Scientist: Which surface of the target does this nanobody cover? The target is a response regulator receiver from Rhodomicrobium.

The target sequence is: MVEQRALAGARVLIVEDDALSAHVAQEMLAELGCSVTGVAASVDQALHEINNEKQLDCVMLDVRLGRELSSDIATYLLQQNLPFIICSGYDIKLPGMNIPVVDKPYTVAALAQALSLAMTQKAL

The starting nanobody is: QLQLVESGGGLVQAGGSLRLSCTASGSTPNMGWFRQGPGKEREFVAVILGSGGSTYYVDSVKGRFTISRDNAKNTLYLQMNSLKSEDTAVYYCAALGPGEHFRDYWGKGTRVTVSS

The predicted pose of the binder on its target:
């Protein structure tokens, strides 16, 4: 049982440039007992907030931020050993990677499962 | 391309009620309302999820506003009761549209003015 214990109090950054999607994520994270550290709408903003927040537990990372791909953010998070999940509006396959993917539109259950997997790193 | 058309805005006295509608050109999973008041940033008002129909509201409108949808008509509603001058804003419909990279789609907005 991947438990809300692992999620309660977790500090999560949302990287998402679409306001409706970002607010849905914020409400679902609050329902799970997480604390949203911020919402970044661009690669530069995301990297800035990742560097300024020393107690970040996980990142919800959208695949695209406008016309930008979030691959630079994902590379940086891997380099920092910071857990993250990928949020996508399309069915995306990430061969060779063990990063949880959540399809839009999110459900609370899917989000909880993905966050728990990313933060425990034991469930893959 | 998903198109969203809002309607139902207008002038209303404080304490009054107004119902906004937003018709989408196709099926959409998540829909919501945002608003932008004079000199303010656009702010979240309410969302209704496609899965399970869960709703969320900004605190300032809880108990006064009700979001709902009619999936047969692809139409989103916002029932606004006990209106206050602070509710004066352009109200925007937003929806998660298929295609074009998981983008939210937006209507052009409908103006609500609450007179004191």
């Amino acid at each position: 049982m991947v438990e809300q214990r692992a999620l309660a109090g977790a500090r999560v950054l949302i990287v998402e440039d679409d306001a409706l999607s970002a607010h849905v994520a914020q409400e679902m994270l609050a329902e799970l007992g997480c604390s949203v550290t911020g919402v970044a709408a661009s690669v530069d903003q995301a990297l800035h907030e990742i560097n300024n927040e020393k107690q970040l537990d996980c990142v919800m990372l959208d695949v695209r931020l406008g016309r930008e791909l979030s691959s630079d953010i994902a590379t940086y998070l891997l380099q920092q050993n910071l857990p993250f999940i990928i949020c996508s509006g399309y069915d995306i396959k990430l061969p060779g990677m063990n990063i949880p993917v959540v399809d839009k539109p999110y459900t609370v259950a899917a989000l909880a499962q993905a966050l728990s997997l990313a933060m425990t790193q034991k469930a893959l | 391309q998903l198109q969203l058309v809002e309607s139902g805005g207008g002038l209303v006295q404080a304490g009054g009620s107004l119902r906004l509608s937003c018709t989408a050109s196709g099926s959409t999973p998540n829909m919501g309302w945002f608003r932008q008041g004079p000199g303010k940033e656009r702010e979240f008002v309410a969302v209704i999820l496609g899965s399970g129909g869960s709703t969320y509201y900004v605190d300032s409108v809880k108990g006064r506003f009700t979001i709902s949808r009619d999936n047969a008509k692809n139409t989103l509603y916002l029932q606004m009761n006990s209106l206050k001058s602070e509710d004066t804003a352009v109200y925007y419909c937003a929806a998660l549209g298929p295609g074009e990279h998981f983008r939210d789609y937006w209507g052009k907005g409908t103006r609500v003015t609450v007179s004191s």

Colleague: It covers one face of a helix and the neighbouring loops, a surface that mixes hydrophobic and charged side chains. All structures and binding outcomes here are computational estimates, and none has been measured. Numbering runs sequentially along each chain, without an antibody scheme.

At the start, binder F34, F44, V47, L49, A94 and W106 cover target helix residues A19, L20, H23 and V24. Binder D104 sits at the beginning of that helix, and binder Y56 meets target E27 and E31 farther along. Binder P29, L96, H101 and F102 face the loops.

Scientist: Call the best design so far the template. What is expected of H101T relative to it?

Colleague: Binding is likely much impaired. H101, in the binder's CDR3 loop, hydrogen-bonds to target R64 and rests against both R64 and Y90. Threonine may be too short to reach them, but the mutant cannot be placed reliably, so its contacts are unknown. H101 stays.

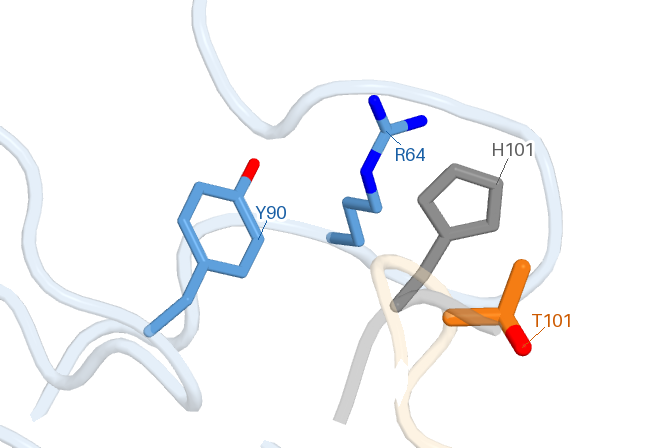
H101T is shown with the old side chain in gray, the new one in orange, and target R64 and Y90 in blue. The close-ups each come from a single predicted structure, whose polar contacts are dashed; the description keeps to bonds found in a majority of the models.

Scientist: Would R103T make the nanobody bind any differently?

Colleague: Yes, far more weakly, by prediction. Binder R103 only grazes target D18 and G66, which hardly explains such a loss, and the mutant has no dependable pose. Arginine might offset nearby negative charge or support the shape of CDR3. The template keeps it.

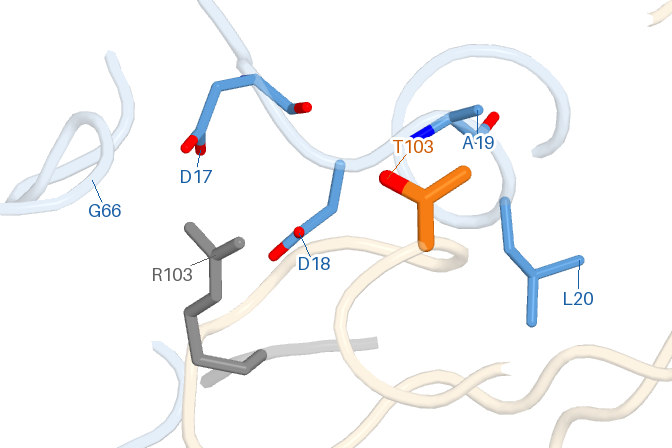
R103T is overlaid on the earlier pose, near target D18, A19, L20 and G66.

Scientist: Is binding impaired by A94S?

Colleague: Yes, severely in the prediction, so alanine stays. Binder A94, at the base of CDR3, lies against target L20. The mutant's placement is uncertain, but serine plausibly brings a hydroxyl into a tight hydrophobic spot with no hydrogen-bond partner.

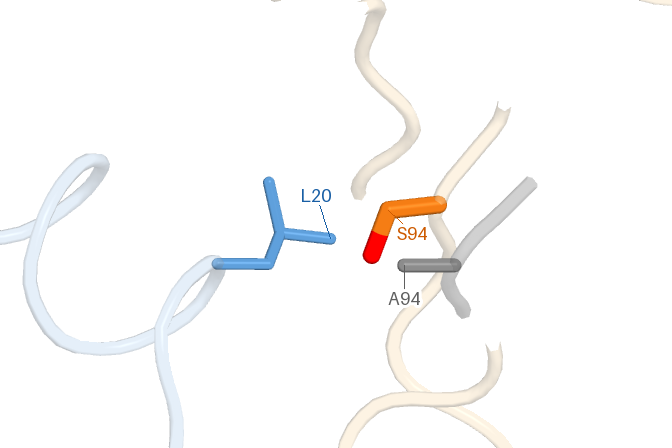
A94S is shown beside target L20.

Scientist: How is F102Y expected to compare with the template?

Colleague: Binding is likely improved, and this mutant becomes the template. Binder F102 contacts target G89 and K104. Tyrosine keeps both and also reaches target P105. Retaining the ring while extending it with a hydroxyl may fit this partly polar loop surface better.

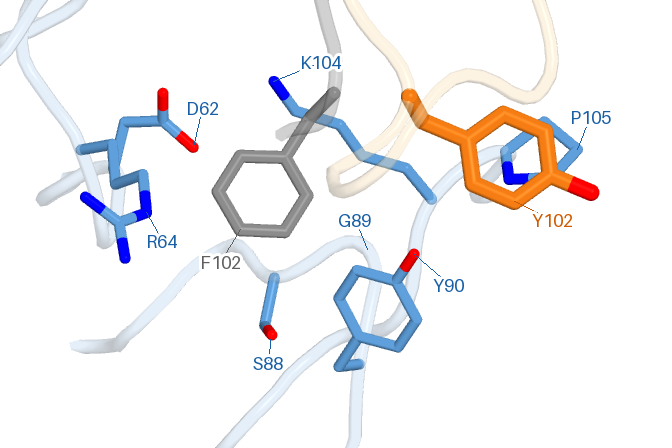
F102Y is shown among target residues including G89, Y90, K104 and P105.

Scientist: Would A95W change binding?

Colleague: Yes, it is predicted to be far weaker, and the mutation is dropped. Binder A95 only brushes target L20, and no reliable complex emerges with tryptophan. Little contact need not mean spare room: such a large ring could crowd the interface or the base of CDR3 itself.

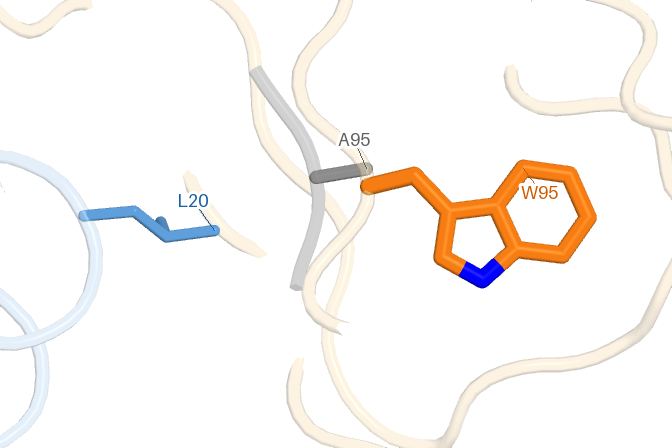
A95W is shown beside target L20.

Scientist: Does E100V impair binding?

Colleague: Yes, predicted binding falls sharply, so E100 remains. This CDR3 glutamate leans on target Y90, while the valine mutant has no trustworthy placement. A short, branched side chain might lose that contact or strain the loop, and the lost charge could also matter.

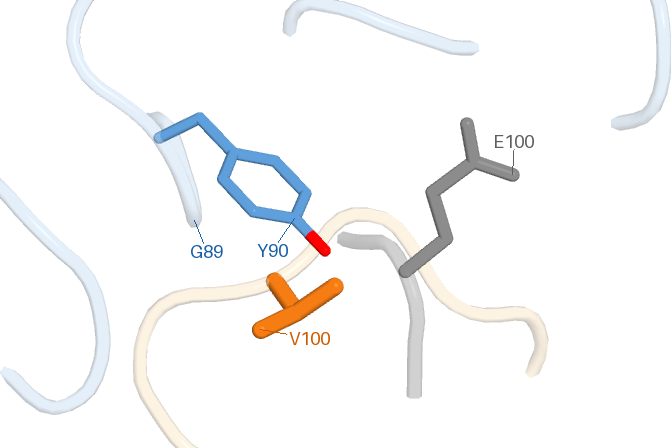
E100V is overlaid on the earlier pose, beside target G89 and Y90.

Scientist: What is the expected outcome of V47H/G99K?

Colleague: Binding is likely impaired, and neither mutation is kept. Binder V47 touches target L20, whereas histidine touches L20, H23, V24 and E27. Meanwhile, binder Y56 loses its hydrogen bond to target E31. Binder position 99 makes no consistent contact as glycine or lysine. The bulkier, more polar histidine may disturb the fit over the helix, or losing glycine may restrict CDR3, but the pair doesn't separate these effects.

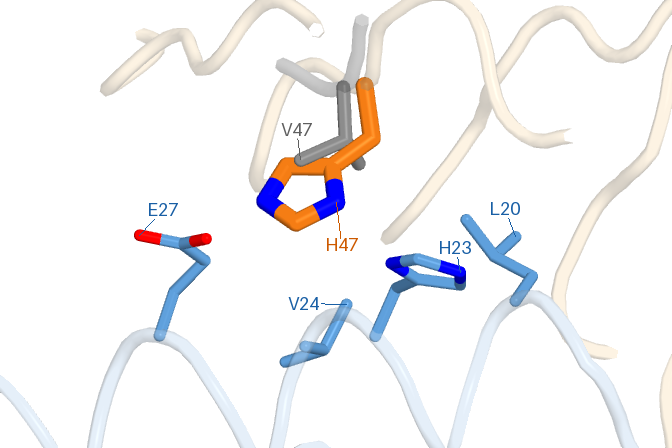
V47H is shown with target L20, H23, V24 and E27.

Scientist: Would the L96N mutant bind any differently?

Colleague: Yes, more strongly in the prediction, and it becomes the template. Binder L96 rests on target P105, whereas asparagine only skims target L20 and S21. Those contacts don't explain the gain. Perhaps a compact polar side chain suits this part of CDR3 better.

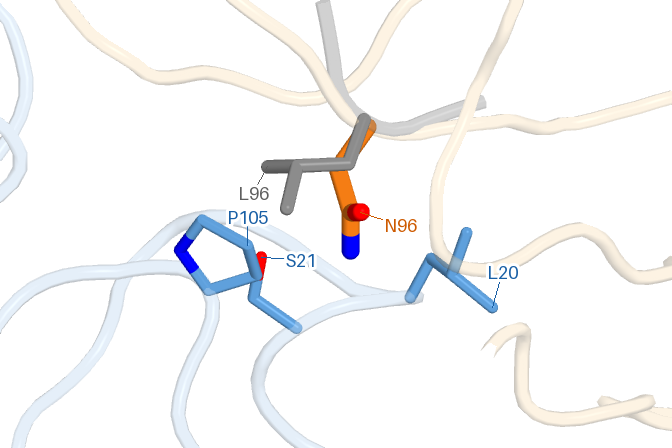
L96N is shown with target L20, S21 and P105.

Scientist: Is binding impaired by Y102R/R103F?

Colleague: Yes, the expected loss is large, and the template stands. Binder Y102 lies against target K104 and P105, and binder R103 lightly touches target D18. The mutant has no reliable pose. Arginine at 102 could be repelled by target K104, and removing R103 is already unfavorable in R103T, but neither mutation can be blamed alone.

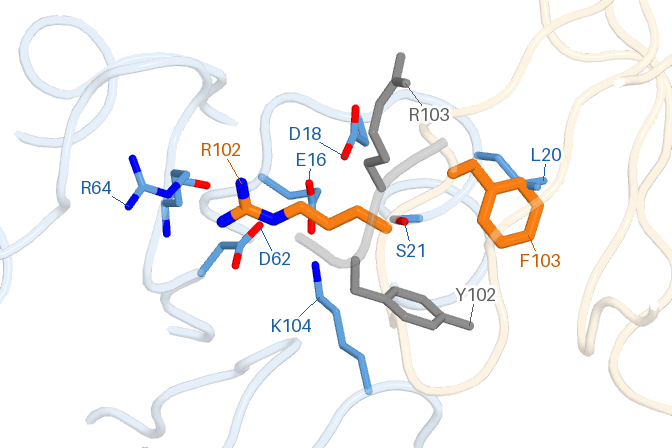
Y102R/R103F is overlaid on the earlier pose, near target D18, D62, R64 and K104.

Scientist: What is expected of Y56N/H101I?

Colleague: Binding is likely improved, and both mutations enter the template. In the binder's CDR2 region, Y56 lies against target E27 and hydrogen-bonds to E31. Asparagine instead hydrogen-bonds to E27, and binder L49 gains contact with E27 too. In CDR3, H101 rests on target R64 in the outgoing template, while isoleucine settles against target Y90. An amide suits a carboxylate, and a hydrophobic side chain suits an aromatic ring, so either could help. Isoleucine also offers more hydrophobic reach than the earlier threonine.

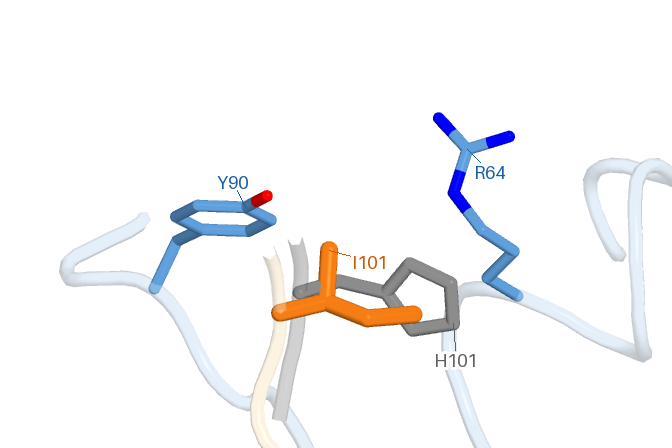
H101I is shown with target R64 and Y90.

Scientist: Would N96G alter binding?

Colleague: Yes, modelled binding is far weaker, so N96 stays. The asparagine makes only glancing contact with target L20, S21 and V24, yet the glycine mutant cannot be positioned with confidence. Since leucine and asparagine both support a defined complex, glycine may leave CDR3 too flexible.

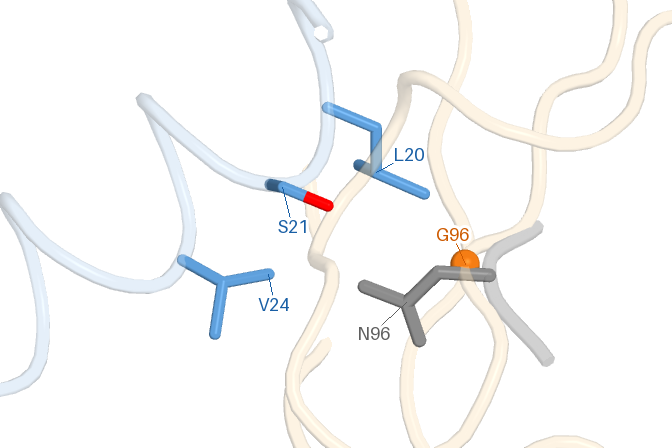
N96G is overlaid on the earlier pose, beside target L20, S21 and V24.

Scientist: Does the reversal N56Y impair binding?

Colleague: Yes, it is predicted to, and N56 is retained. Tyrosine regains its hydrogen bond to target E31 but trades the one to E27 for simple packing. Binder L49 also loses target E27, and binder I101 loses target Y90. This isolates position 56: with I101 present, asparagine is favored, possibly because its smaller size lets the nanobody seat better.

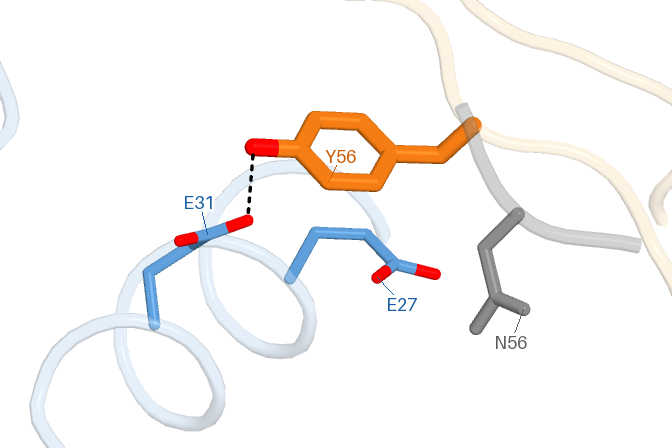
N56Y is shown with target E27 and E31.

Scientist: How should Y102P compare with the template?

Colleague: Predicted binding is comparable, so the template keeps Y102. Proline touches target G89 instead of K104 and P105. Binder I101 loses target Y90, and binder D104 loses its backbone hydrogen bond to target D18. The contacts don't explain why this is tolerated, though proline's rigidity might compensate. An aromatic ring is apparently not essential here.

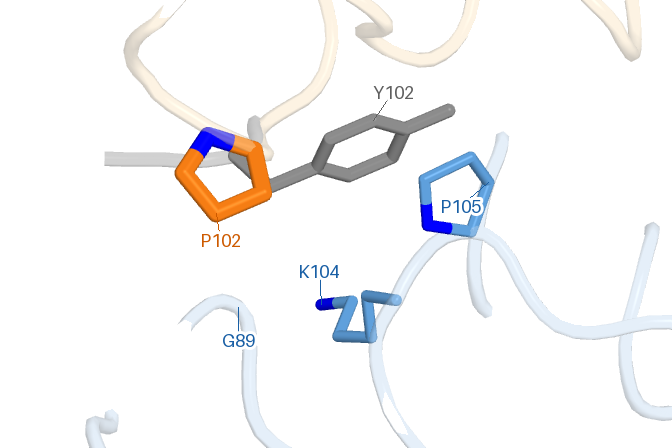
Y102P is shown with target G89, K104 and P105.

Scientist: Would D104K make any difference?

Colleague: Yes, computed binding is far weaker, and D104 stays. This binder aspartate nestles against target D18 and L20, and its backbone hydrogen-bonds to D18. It also hydrogen-bonds to the backbone of target A19, L20 and S21, and to the S21 side chain. The first turn of a helix exposes backbone NH groups that suit a carboxylate, which seems to outweigh the like charge of D18 nearby. Lysine's side chain cannot accept those bonds, and the mutant has no dependable placement.

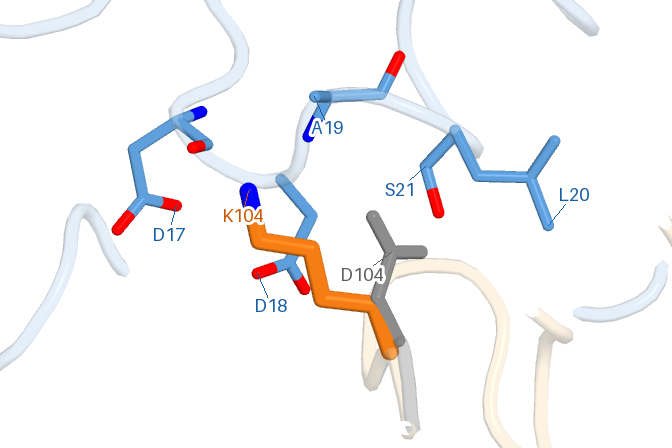
D104K is overlaid on the earlier pose, beside target D18, A19, L20 and S21.

Scientist: Is binding impaired by L49I?

Colleague: No, it is predicted to be preserved, though without a gain the template keeps L49. Both side chains at this CDR2 position contact target V24 and E27, suggesting that similar hydrophobic bulk serves with either branching pattern.

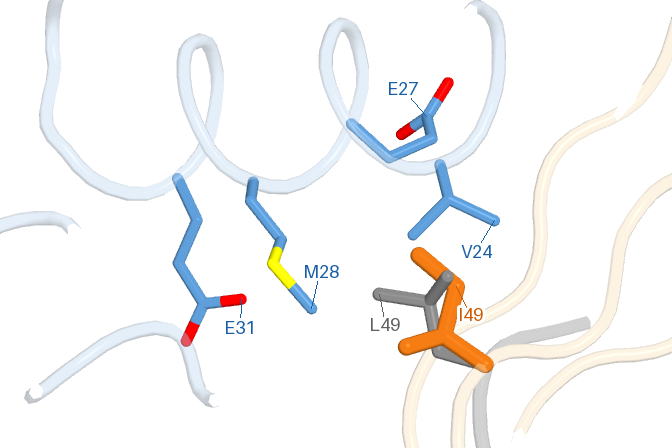
L49I is shown with target V24, E27, M28 and E31.

Scientist: What is the expected outcome of D104Y?

Colleague: Binding is likely much impaired, and the template is unchanged. The mutant yields no convincing pose. Tyrosine removes the charge conflict with target D18, but probably cannot fit where aspartate hydrogen-bonds to target A19, L20 and S21. Together with the lysine mutant, this points to a need for a small acceptor capping the helix.

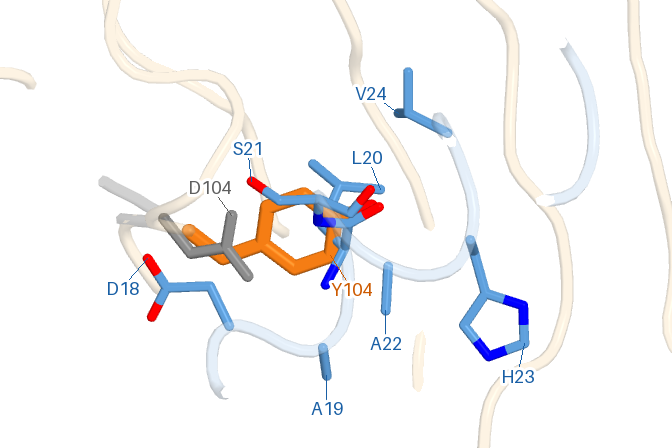
D104Y is overlaid on the earlier pose, beside target residues D18 through V24.

Scientist: Which design ranks best overall?

Colleague: The one carrying Y56N/L96N/H101I/F102Y. It is predicted to bind far better than the start, and its interface is modelled with confidence.

Its sequence is: QLQLVESGGGLVQAGGSLRLSCTASGSTPNMGWFRQGPGKEREFVAVILGSGGSTNYVDSVKGRFTISRDNAKNTLYLQMNSLKSEDTAVYYCAANGPGEIYRDYWGKGTRVTVSS

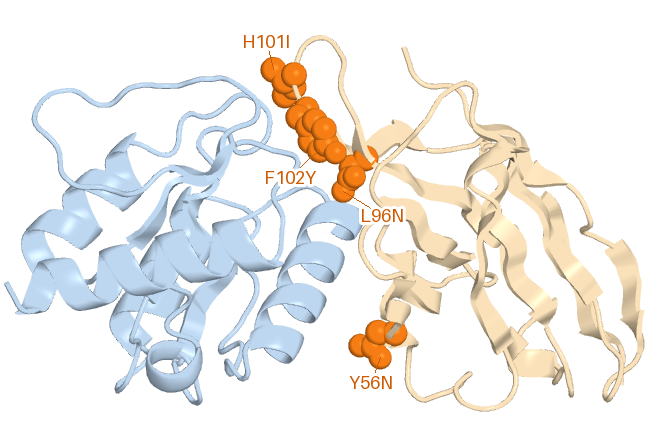
The whole final complex is shown with the target in pale blue, the binder in pale orange, and side chains that differ from the start as orange spheres.

Scientist: So what does this target want from a binder?

Colleague: Along the helix, the predictions favor aspartate at binder position 104 to cap the first turn, and a hydrophobic cover over target A19, L20, H23 and V24. Binder F34, F44, V47, A94 and W106 supply that cover, along with leucine or isoleucine at 49, although those three aromatic positions are untested. Farther along, small polar groups meet the acidic patch, with binder N56 hydrogen-bonding to target E27 and binder S54 to target E31.

Over the loops, the favored design sets binder I101 against target Y90, binder P29 against target P105, and binder Y102 against target K104 and P105. Proline does about as well at 102. The predictions also favor binder A95, N96, E100 and R103, despite their limited contacts.

They argue against replacing binder D104 merely to relieve a like charge, adding a hydroxyl at 94 or bulk at 95, putting glycine at 96, or using short branched side chains at 100, 101 and 103. Extra contacts alone don't reliably improve predicted binding, so a side chain needs to suit both the target surface and the binder around it.